# Designing a minibinder against an AbiEii/AbiGii family nucleotidyl transferase

The target is a nucleotidyl transferase AbiEii/AbiGii toxin family protein from Schleiferilactobacillus harbinensis.

Target sequence, possibly one domain of the protein: MQFRTFPQEQIIADKAVTLLQREEANTRAKDSYDLYALTTMEQKDWDWPSLRTAFAKTARKKGLPLPTLTELSDVLVRLKNSNALQSNWVRYQKEHEFARGIDYETVMGTIGDLLQRLINIGN

Starting binder sequence: DRDERFRQAHRSILEELERLKPGRKLSPRIRSSLLRSLQLALILASSDDEEAMDKARRILDRAEKILRA

Structure prediction before any mutation:
């Protein structure tokens, strides 16, 4: 019997790999919102082995070397401290009512927790 | 074509939500929830997965029923 992949797992994997490829220089507010929404609004009971498998396969296909936990921590600090990304988030909220009431720190905290779990359990 | 029909339905529901006067038919909390659900439907519909598309369509159907209630 094959594991059933939830449709959100591959979407999350794609967007997580894209975010890591783009980091603070090119990450779009839309991609950050999409990861936040997918992880908080639908399924709270993820099949983490399936999600990690989708993430690892997607990273390999797109040529993204997986960061160490230390490298991920550095990326997350840069994302959280990026004035450009924070400004882009405020603009996104002005343009999109659905994003209002969700501050940047909440979005980046959710993304950070997700990425740490995708990378950390590889042991 | 399938994407076009979905996007037209999404746009129609979104436009109706944007036309509603504050606090008349929908509470601000329910309005915000519907707007976020509409955006989630777009996220799901962006994949090539038929199950994701079916879920996106069900989200739009629920939103429309709430607006009609």
């Amino acid at each position: 019997m094959q594991f059933r992949t939830f449709p959100q797992e591959q979407i999350i994997a794609d967007k997580a790999v894209t975010l890591l490829q783009r980091e603070e220089a090119n990450t779009r507010a839309k991609d950050s919102y999409d990861l936040y929404a997918l992880t908080t609004m639908e399924q709270k009971d993820w099949d983490w082995p399936s999600l990690r498998t989708a993430f690892a396969k997607t990273a390999r296909k797109k040529g993204l070397p997986l960061p160490t936990l230390t490298e991920l921590s550095d990326v997350l600090v840069r994302l959280k401290n990026s004035n450009a990304l924070q400004s882009n988030w405020v603009r996104y909220q002005k343009e999109h009512e659905f994003a209002r009431g969700i501050d940047y720190e909440t979005v980046m905290g959710t993304i950070g927790d997700l990425l740490q779990r995708l990378i950390n359990i590889g042991n | 074509d399938r994407d076009e029909r979905f996007r037209q339905a999404h746009r129609s529901i979104l436009e109706e939500l944007e036309r509603l006067k504050p606090g008349r038919k929908l509470s601000p909390r329910i309005r915000s929830s519907l707007l976020r659900s509409l955006q989630l439907a777009l996220i799901l519909a962006s994949s090539d997965d038929e199950e994701a598309m079916d879920k996106a369509r069900r989200i739009l159907d629920r939103a429309e029923k709430i607006l009609r209630a």

All structures and outcomes here are computational predictions, and none comes from a laboratory measurement.

## Candidate 1

Problem: What happens on mutating aspartate 49 to tyrosine in a loop of the binder?

Solution: The candidate scores far below the starting design, which is kept. Asp49 only grazes the target's Pro7, and with Tyr49 the binder cannot be placed reliably. The loop may not tolerate a bulky ring, though so faint a contact explains little.

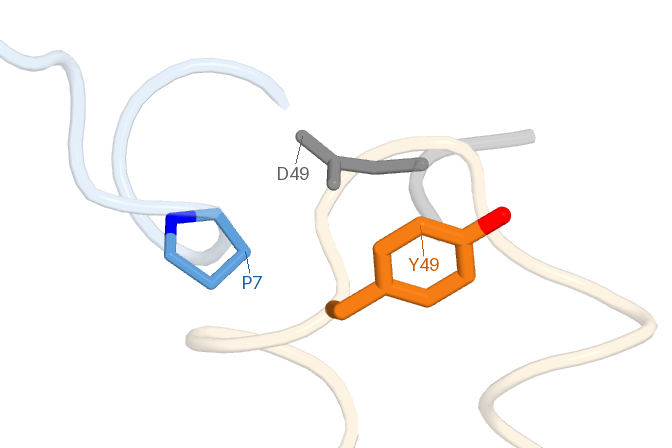
Aspartate 49 to tyrosine, overlaid on the earlier pose near target Pro7, with the old side chain gray, the new one orange and the target blue. The close-ups each come from a single predicted structure, whose polar contacts are dashed; the description keeps to bonds found in a majority of the models.

## Candidate 2

Problem: How does the binder respond to changing glutamate 51 to glutamine in helix 3?

Solution: It scores above the start and becomes the best design so far. Glu51 brushes the target's Thr5 and Pro7, whereas the neutral Gln51 rests against Pro7. Elsewhere, binder Leu35 gains contact with target Phe98, so the benefit may reflect a small adjustment across the interface.

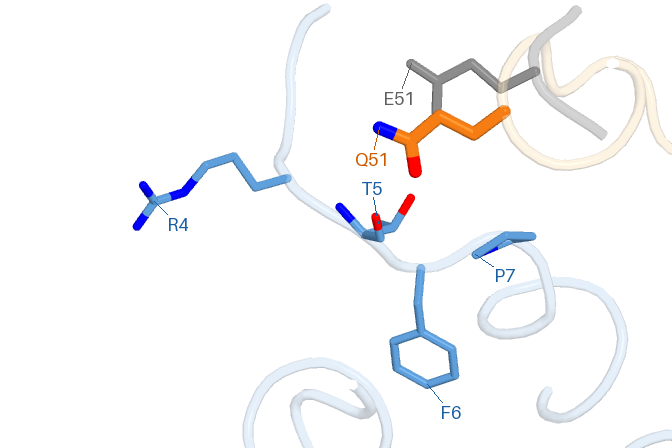
Glutamate 51 to glutamine, beside target Arg4, Thr5, Phe6 and Pro7.

## Candidate 3

Problem: What follows from two mutations in helix 2, arginine 36 to glutamate and leucine 40 to methionine?

Solution: The pair scores far below the best design so far and is dropped. Arg36 ordinarily hydrogen bonds to the target backbone at Phe98 and Arg100 and lies against Phe98 and Ile102, while Leu40 meets target Leu38 and Met41. The candidate has no dependable pose. Glutamate cannot donate those hydrogen bonds, a plausible cause, but the methionine may contribute too.

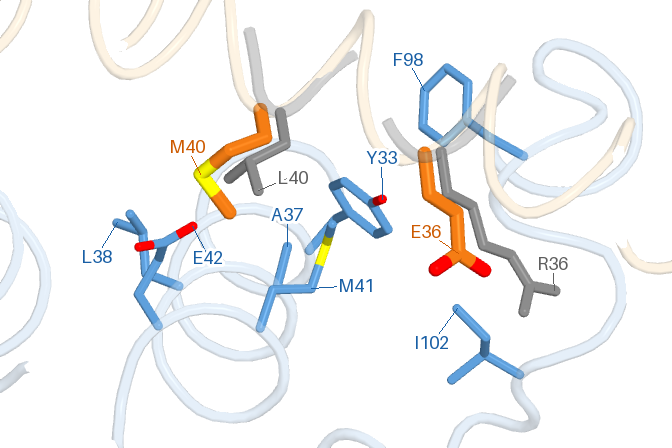
Arginine 36 to glutamate and leucine 40 to methionine, with target residues including Leu38, Met41, Phe98 and Ile102.

## Candidate 4

Problem: Suppose we change leucine 35 to glutamate and arginine 36 to lysine in helix 2, and serine 47 to alanine in the following loop. What do you expect?

Solution: This combination scores far below the best design so far and is discarded. Before the mutations, Leu35 leans on target Glu97 and Phe98, Arg36 holds the target backbone, and Ser47 touches target Ile11. Afterward, the binder's placement is uncertain. Glu35 might repel Glu97, and lysine keeps arginine's charge without its broad hydrogen-bonding head, but the effects cannot be separated.

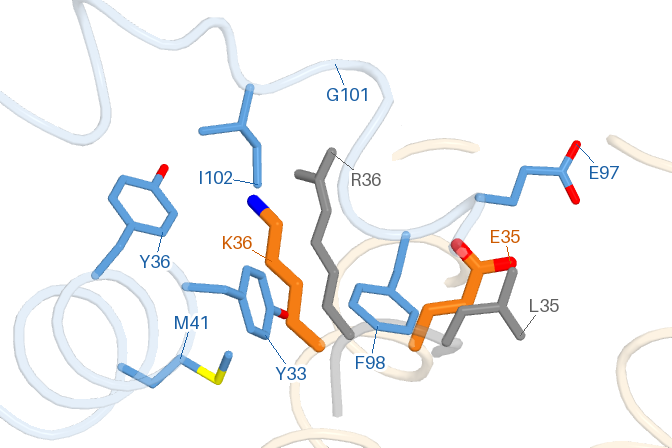
Arginine 36 to lysine and leucine 35 to glutamate, with target residues including Glu97, Phe98 and Ile102.

## Candidate 5

Problem: What comes of changing glutamine 51 to histidine, alanine 52 to leucine and isoleucine 59 to methionine, all in helix 3?

Solution: The candidate scores about level with the best design so far and is not adopted. Leu52 keeps alanine's contact with target Pro7 and also reaches Gln8. However, His51 loses Pro7, and binder Ser47 loses target Ile11. Position 59 has no lasting target contact in either form. The gain and losses may cancel.

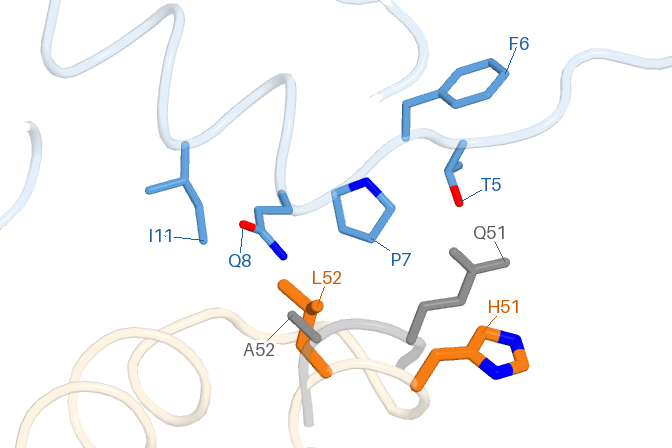
Alanine 52 to leucine and glutamine 51 to histidine, near target Thr5, Phe6, Pro7, Gln8 and Ile11.

## Candidate 6

Problem: What is the effect of mutating leucine 38 to phenylalanine in the binder's helix 2?

Solution: The result scores far below the best design so far, so leucine stays. Binder Leu38 makes no sustained contact with the target, yet Phe38 leaves no reliable model of the complex. The contacts do not explain this; perhaps the ring disturbs the binder's own packing.

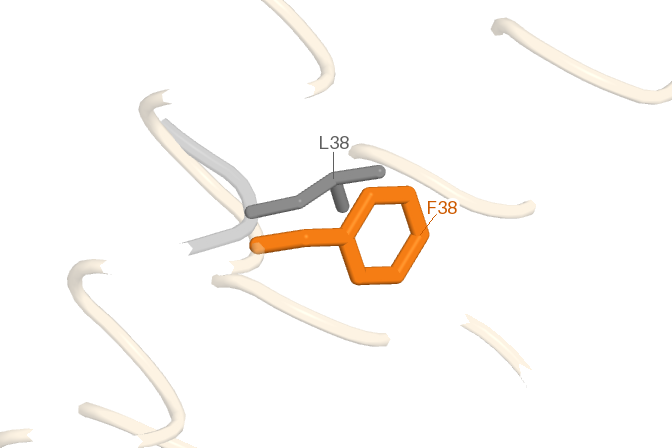
Leucine 38 to phenylalanine in the binder, with no target residue near enough to show.

## Candidate 7

Problem: How does the design fare if we change isoleucine 43 to methionine in helix 2?

Solution: It scores far below the best design so far, and Ile43 is retained. Ile43 nestles against target Asp34 and Leu38, while the Met43 binder finds no convincing position. Both side chains are hydrophobic, so this site probably depends on shape, suiting compact, branched isoleucine over long, flexible methionine.

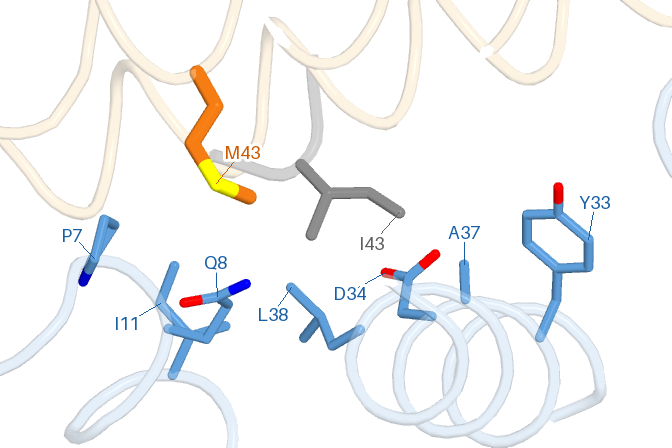
Isoleucine 43 to methionine, overlaid on the earlier pose, with target residues including Tyr33, Asp34, Ala37 and Leu38.

## Candidate 8

Problem: What if we mutate leucine 40 to glycine in helix 2 and alanine 52 to glutamate in helix 3?

Solution: This candidate scores below the best design so far and is set aside. Leu40's contacts with target Leu38 and Met41 disappear, as does Ala52's with target Pro7, and the binder adopts a different pose. Glycine removes hydrophobic surface and tends to loosen helices, while glutamate may suit a proline neighbor poorly. Either could be responsible.

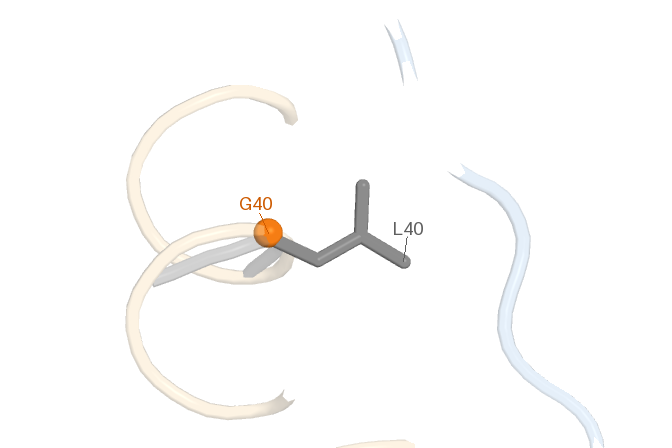
Leucine 40 to glycine, with the old binder overlaid on the new pose and no target residue close enough to draw.

## Candidate 9

Problem: Where do serine 32 to glutamate and leucine 44 to tyrosine, both in helix 2, leave the design?

Solution: Together they score above the best design so far, and both are carried forward. Leu44 only skims target Gln8, Ile11 and Leu38. Tyr44 fits against these and target Glu42, and hydrogen bonds to Glu42. Glu32 lightly touches target Arg100, where serine had no steady partner, and binder Leu35 loses target Phe98. Tyrosine's ring seems to fill spare room while its hydroxyl reaches a polar partner, although neither mutation is tested alone.

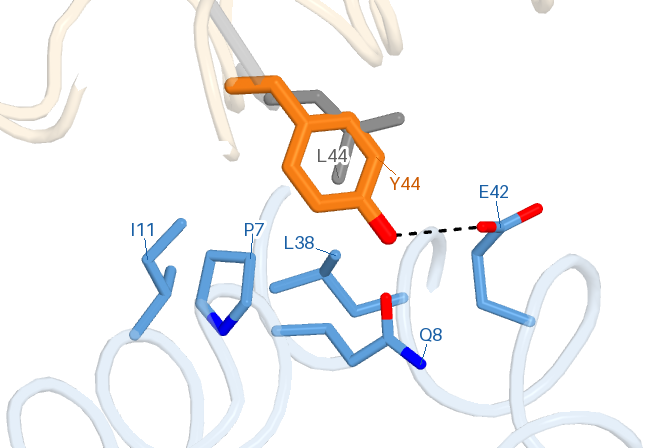
Leucine 44 to tyrosine, among target Pro7, Gln8, Ile11, Leu38 and Glu42.

## Candidate 10

Problem: Consider tyrosine 44 to threonine in helix 2, with alanine 52 to tyrosine and lysine 55 to serine in helix 3. What is the result?

Solution: The trio scores far below the best design so far and is rejected. It removes Tyr44, which spans target Gln8, Ile11, Leu38 and Glu42, along with Lys55's salt bridge to Glu42. It also puts a large ring where Ala52 just reaches target Pro7 and Ile11. No trustworthy pose emerges, perhaps through lost packing, lost bonds to Glu42 or crowding.

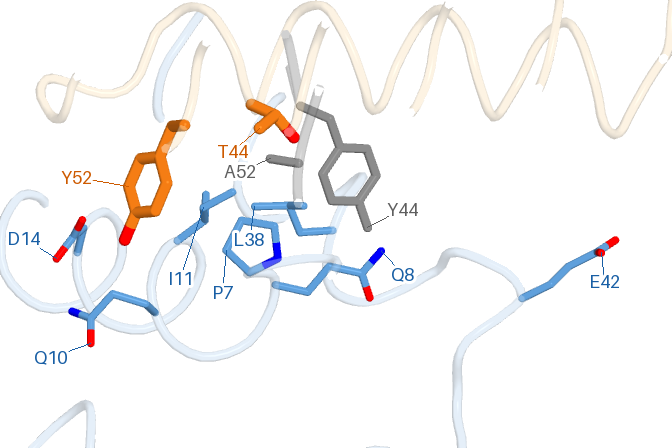
Tyrosine 44 to threonine and alanine 52 to tyrosine, with target residues including Pro7, Gln8, Ile11, Leu38 and Glu42.

## Candidate 11

Problem: What does changing isoleucine 13 to leucine in helix 1 do?

Solution: The candidate scores on a par with the best design so far, which keeps Ile13. Neither side chain steadily engages the target, and the binder presumably accommodates either hydrophobic shape.

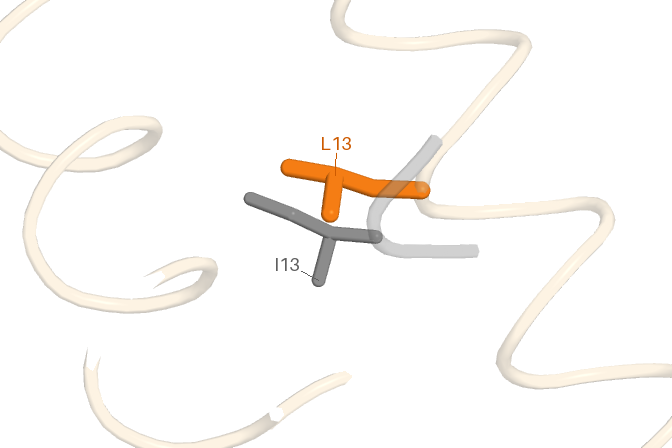
Isoleucine 13 to leucine, with no target residue within drawing range.

## Candidate 12

Problem: What happens if we now return glutamine 51 to glutamate in helix 3?

Solution: This scores about the same as the best design so far, so Gln51 stays. Both residues lie against target Pro7, and glutamate adds a salt bridge to target Arg4. That bridge may be too exposed to water to add much. Glutamine's advantage in candidate 2 apparently depends on the surrounding sequence.

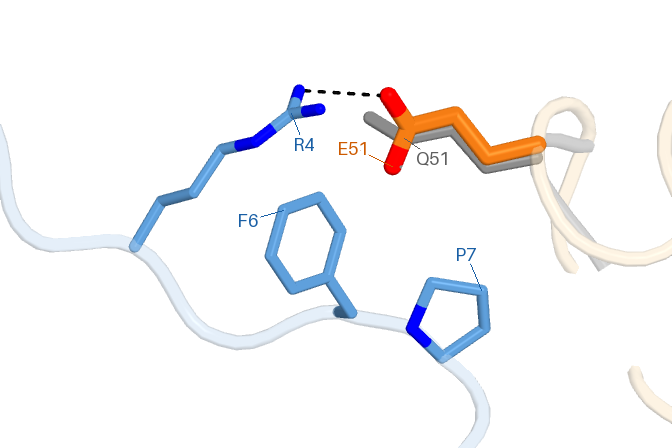
Glutamine 51 to glutamate, beside target Arg4, Phe6 and Pro7.

## Candidate 13

Problem: With Glu32 and Tyr44 now in the binder's helix 2, how does leucine 38 to phenylalanine fare?

Solution: It scores below the best design so far and is not kept. Neither residue holds a target contact, so the interface again offers no explanation. The setback is milder than in candidate 6, but both suggest that leucine better suits the binder's own structure.

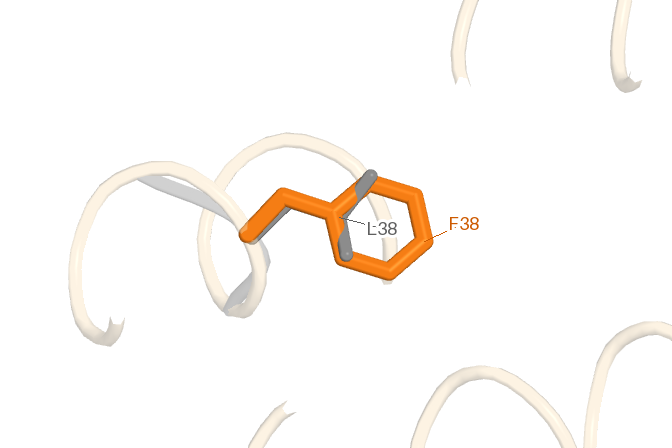
Leucine 38 to phenylalanine in the binder, too far from target residues for any to be drawn.

## Candidate 14

Problem: What would you predict for glutamine 39 to methionine and tyrosine 44 to leucine in helix 2, plus lysine 55 to asparagine in helix 3?

Solution: The candidate scores far below the best design so far and goes no further. Gln39 contacts target Tyr33 and Phe98, but Met39 keeps only Phe98. Leu44 retains only target Leu38 among tyrosine's partners, and Asn55 trades the salt bridge with target Glu42 for glancing contact with Pro7 and Gln8. The pose shifts: binder Leu40 gains target Leu38, while binder Arg36 loses its hydrogen bond to the target backbone at Arg100. These losses probably add up, with no single mutation identifiable as the cause.

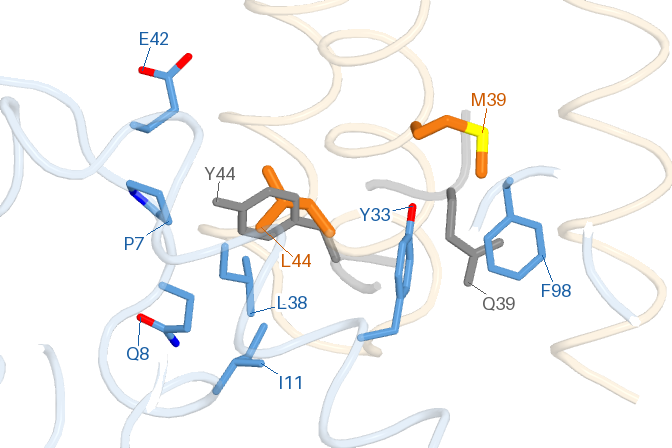
Tyrosine 44 to leucine and glutamine 39 to methionine, with target residues including Gln8, Ile11, Tyr33, Leu38, Glu42 and Phe98.

## Candidate 15

Problem: How do alanine 9 to serine in helix 1 and leucine 20 to arginine in a loop affect the design?

Solution: The pair scores roughly even with the best design so far and is not taken up. Neither position has a persistent target contact before or after, which may be why the added polarity matters little.

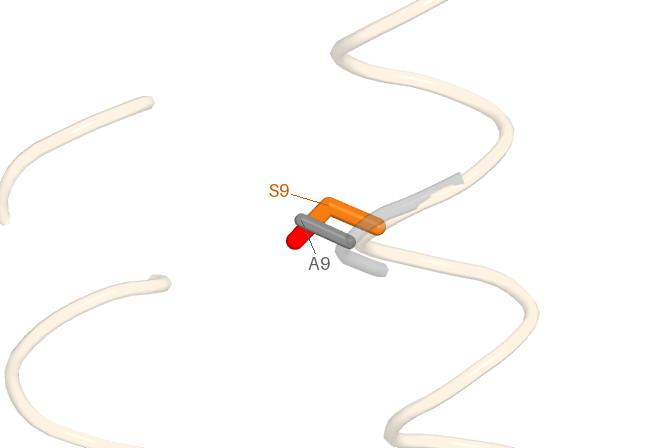
Alanine 9 to serine, with no target residue close enough to appear.

## Candidate 16

Problem: What results from proline 28 to alanine and serine 46 to glutamate in helix 2, together with glutamine 51 to glutamate in helix 3?

Solution: This candidate scores above the best design so far, and all three mutations are kept. Ser46 has no steady target partner, whereas Glu46 forms a salt bridge with target Lys30, despite lying near the like-charged Asp34. Glu51 keeps target Pro7 and adds Thr5. Position 28 has no regular target contact either way, though alanine may alter the helix. Since Glu51 alone makes little difference in candidate 12, the gain probably involves Glu46, Ala28 or the combination.

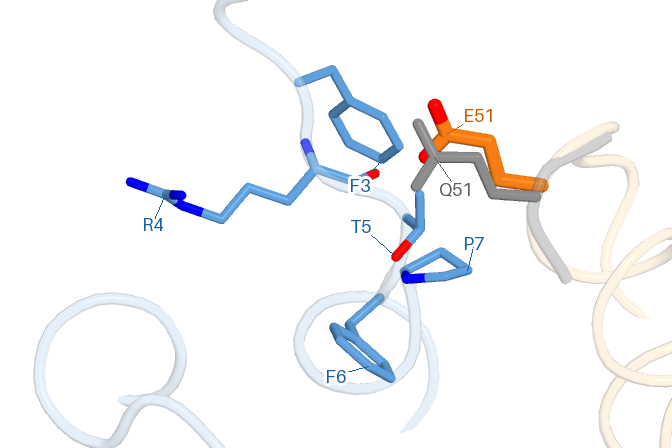
Glutamine 51 to glutamate, alongside target Phe3, Arg4, Thr5, Phe6 and Pro7.

## What the target wants from a binder

Candidate 16 is the best overall, scoring far above the start with a confidently predicted interface. It carries Ala28, Glu32, Tyr44 and Glu46, with position 51 back at its original glutamate.

Final binder sequence: DRDERFRQAHRSILEELERLKPGRKLSARIRESLLRSLQLALIYAESDDEEAMDKARRILDRAEKILRA

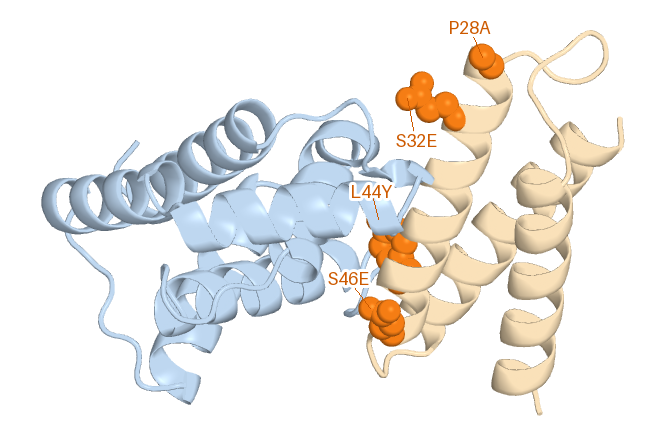
The whole final complex, with the target pale blue, the binder pale orange and side chains that differ from the start as orange spheres.

The predictions favor an interface carried mainly by the binder's helix 2. At one end, Arg31 pairs with target Glu97, Leu35 rests against that same residue, and Arg36 hydrogen bonds to the target backbone at Phe98 and Arg100. In the middle, Gln39 meets target Tyr33 and Phe98, hydrophobic Leu40 covers target Met41 and Glu42, and branched Ile43 fits target Asp34 and Leu38.

Farther along, the models favor a large ring with a polar tip: Tyr44 lies against target Ile11 and Leu38 and hydrogen bonds to Gln8 and Glu42. Complementary charges flank it, with binder Glu46 facing target Lys30 and binder Lys55 facing target Glu42. Small Ser47 touches target Ile11, and either glutamate or glutamine at 51 can sit against target Pro7.

The clearest things to avoid in the binder, each predicted from a single mutation, are methionine at 43, phenylalanine at 38 and tyrosine at 49. The last two warn that a position with little target contact is not necessarily free to change. The predictions also disfavor combinations that replace Arg36 or Leu40, or that give up Tyr44 and Lys55 together.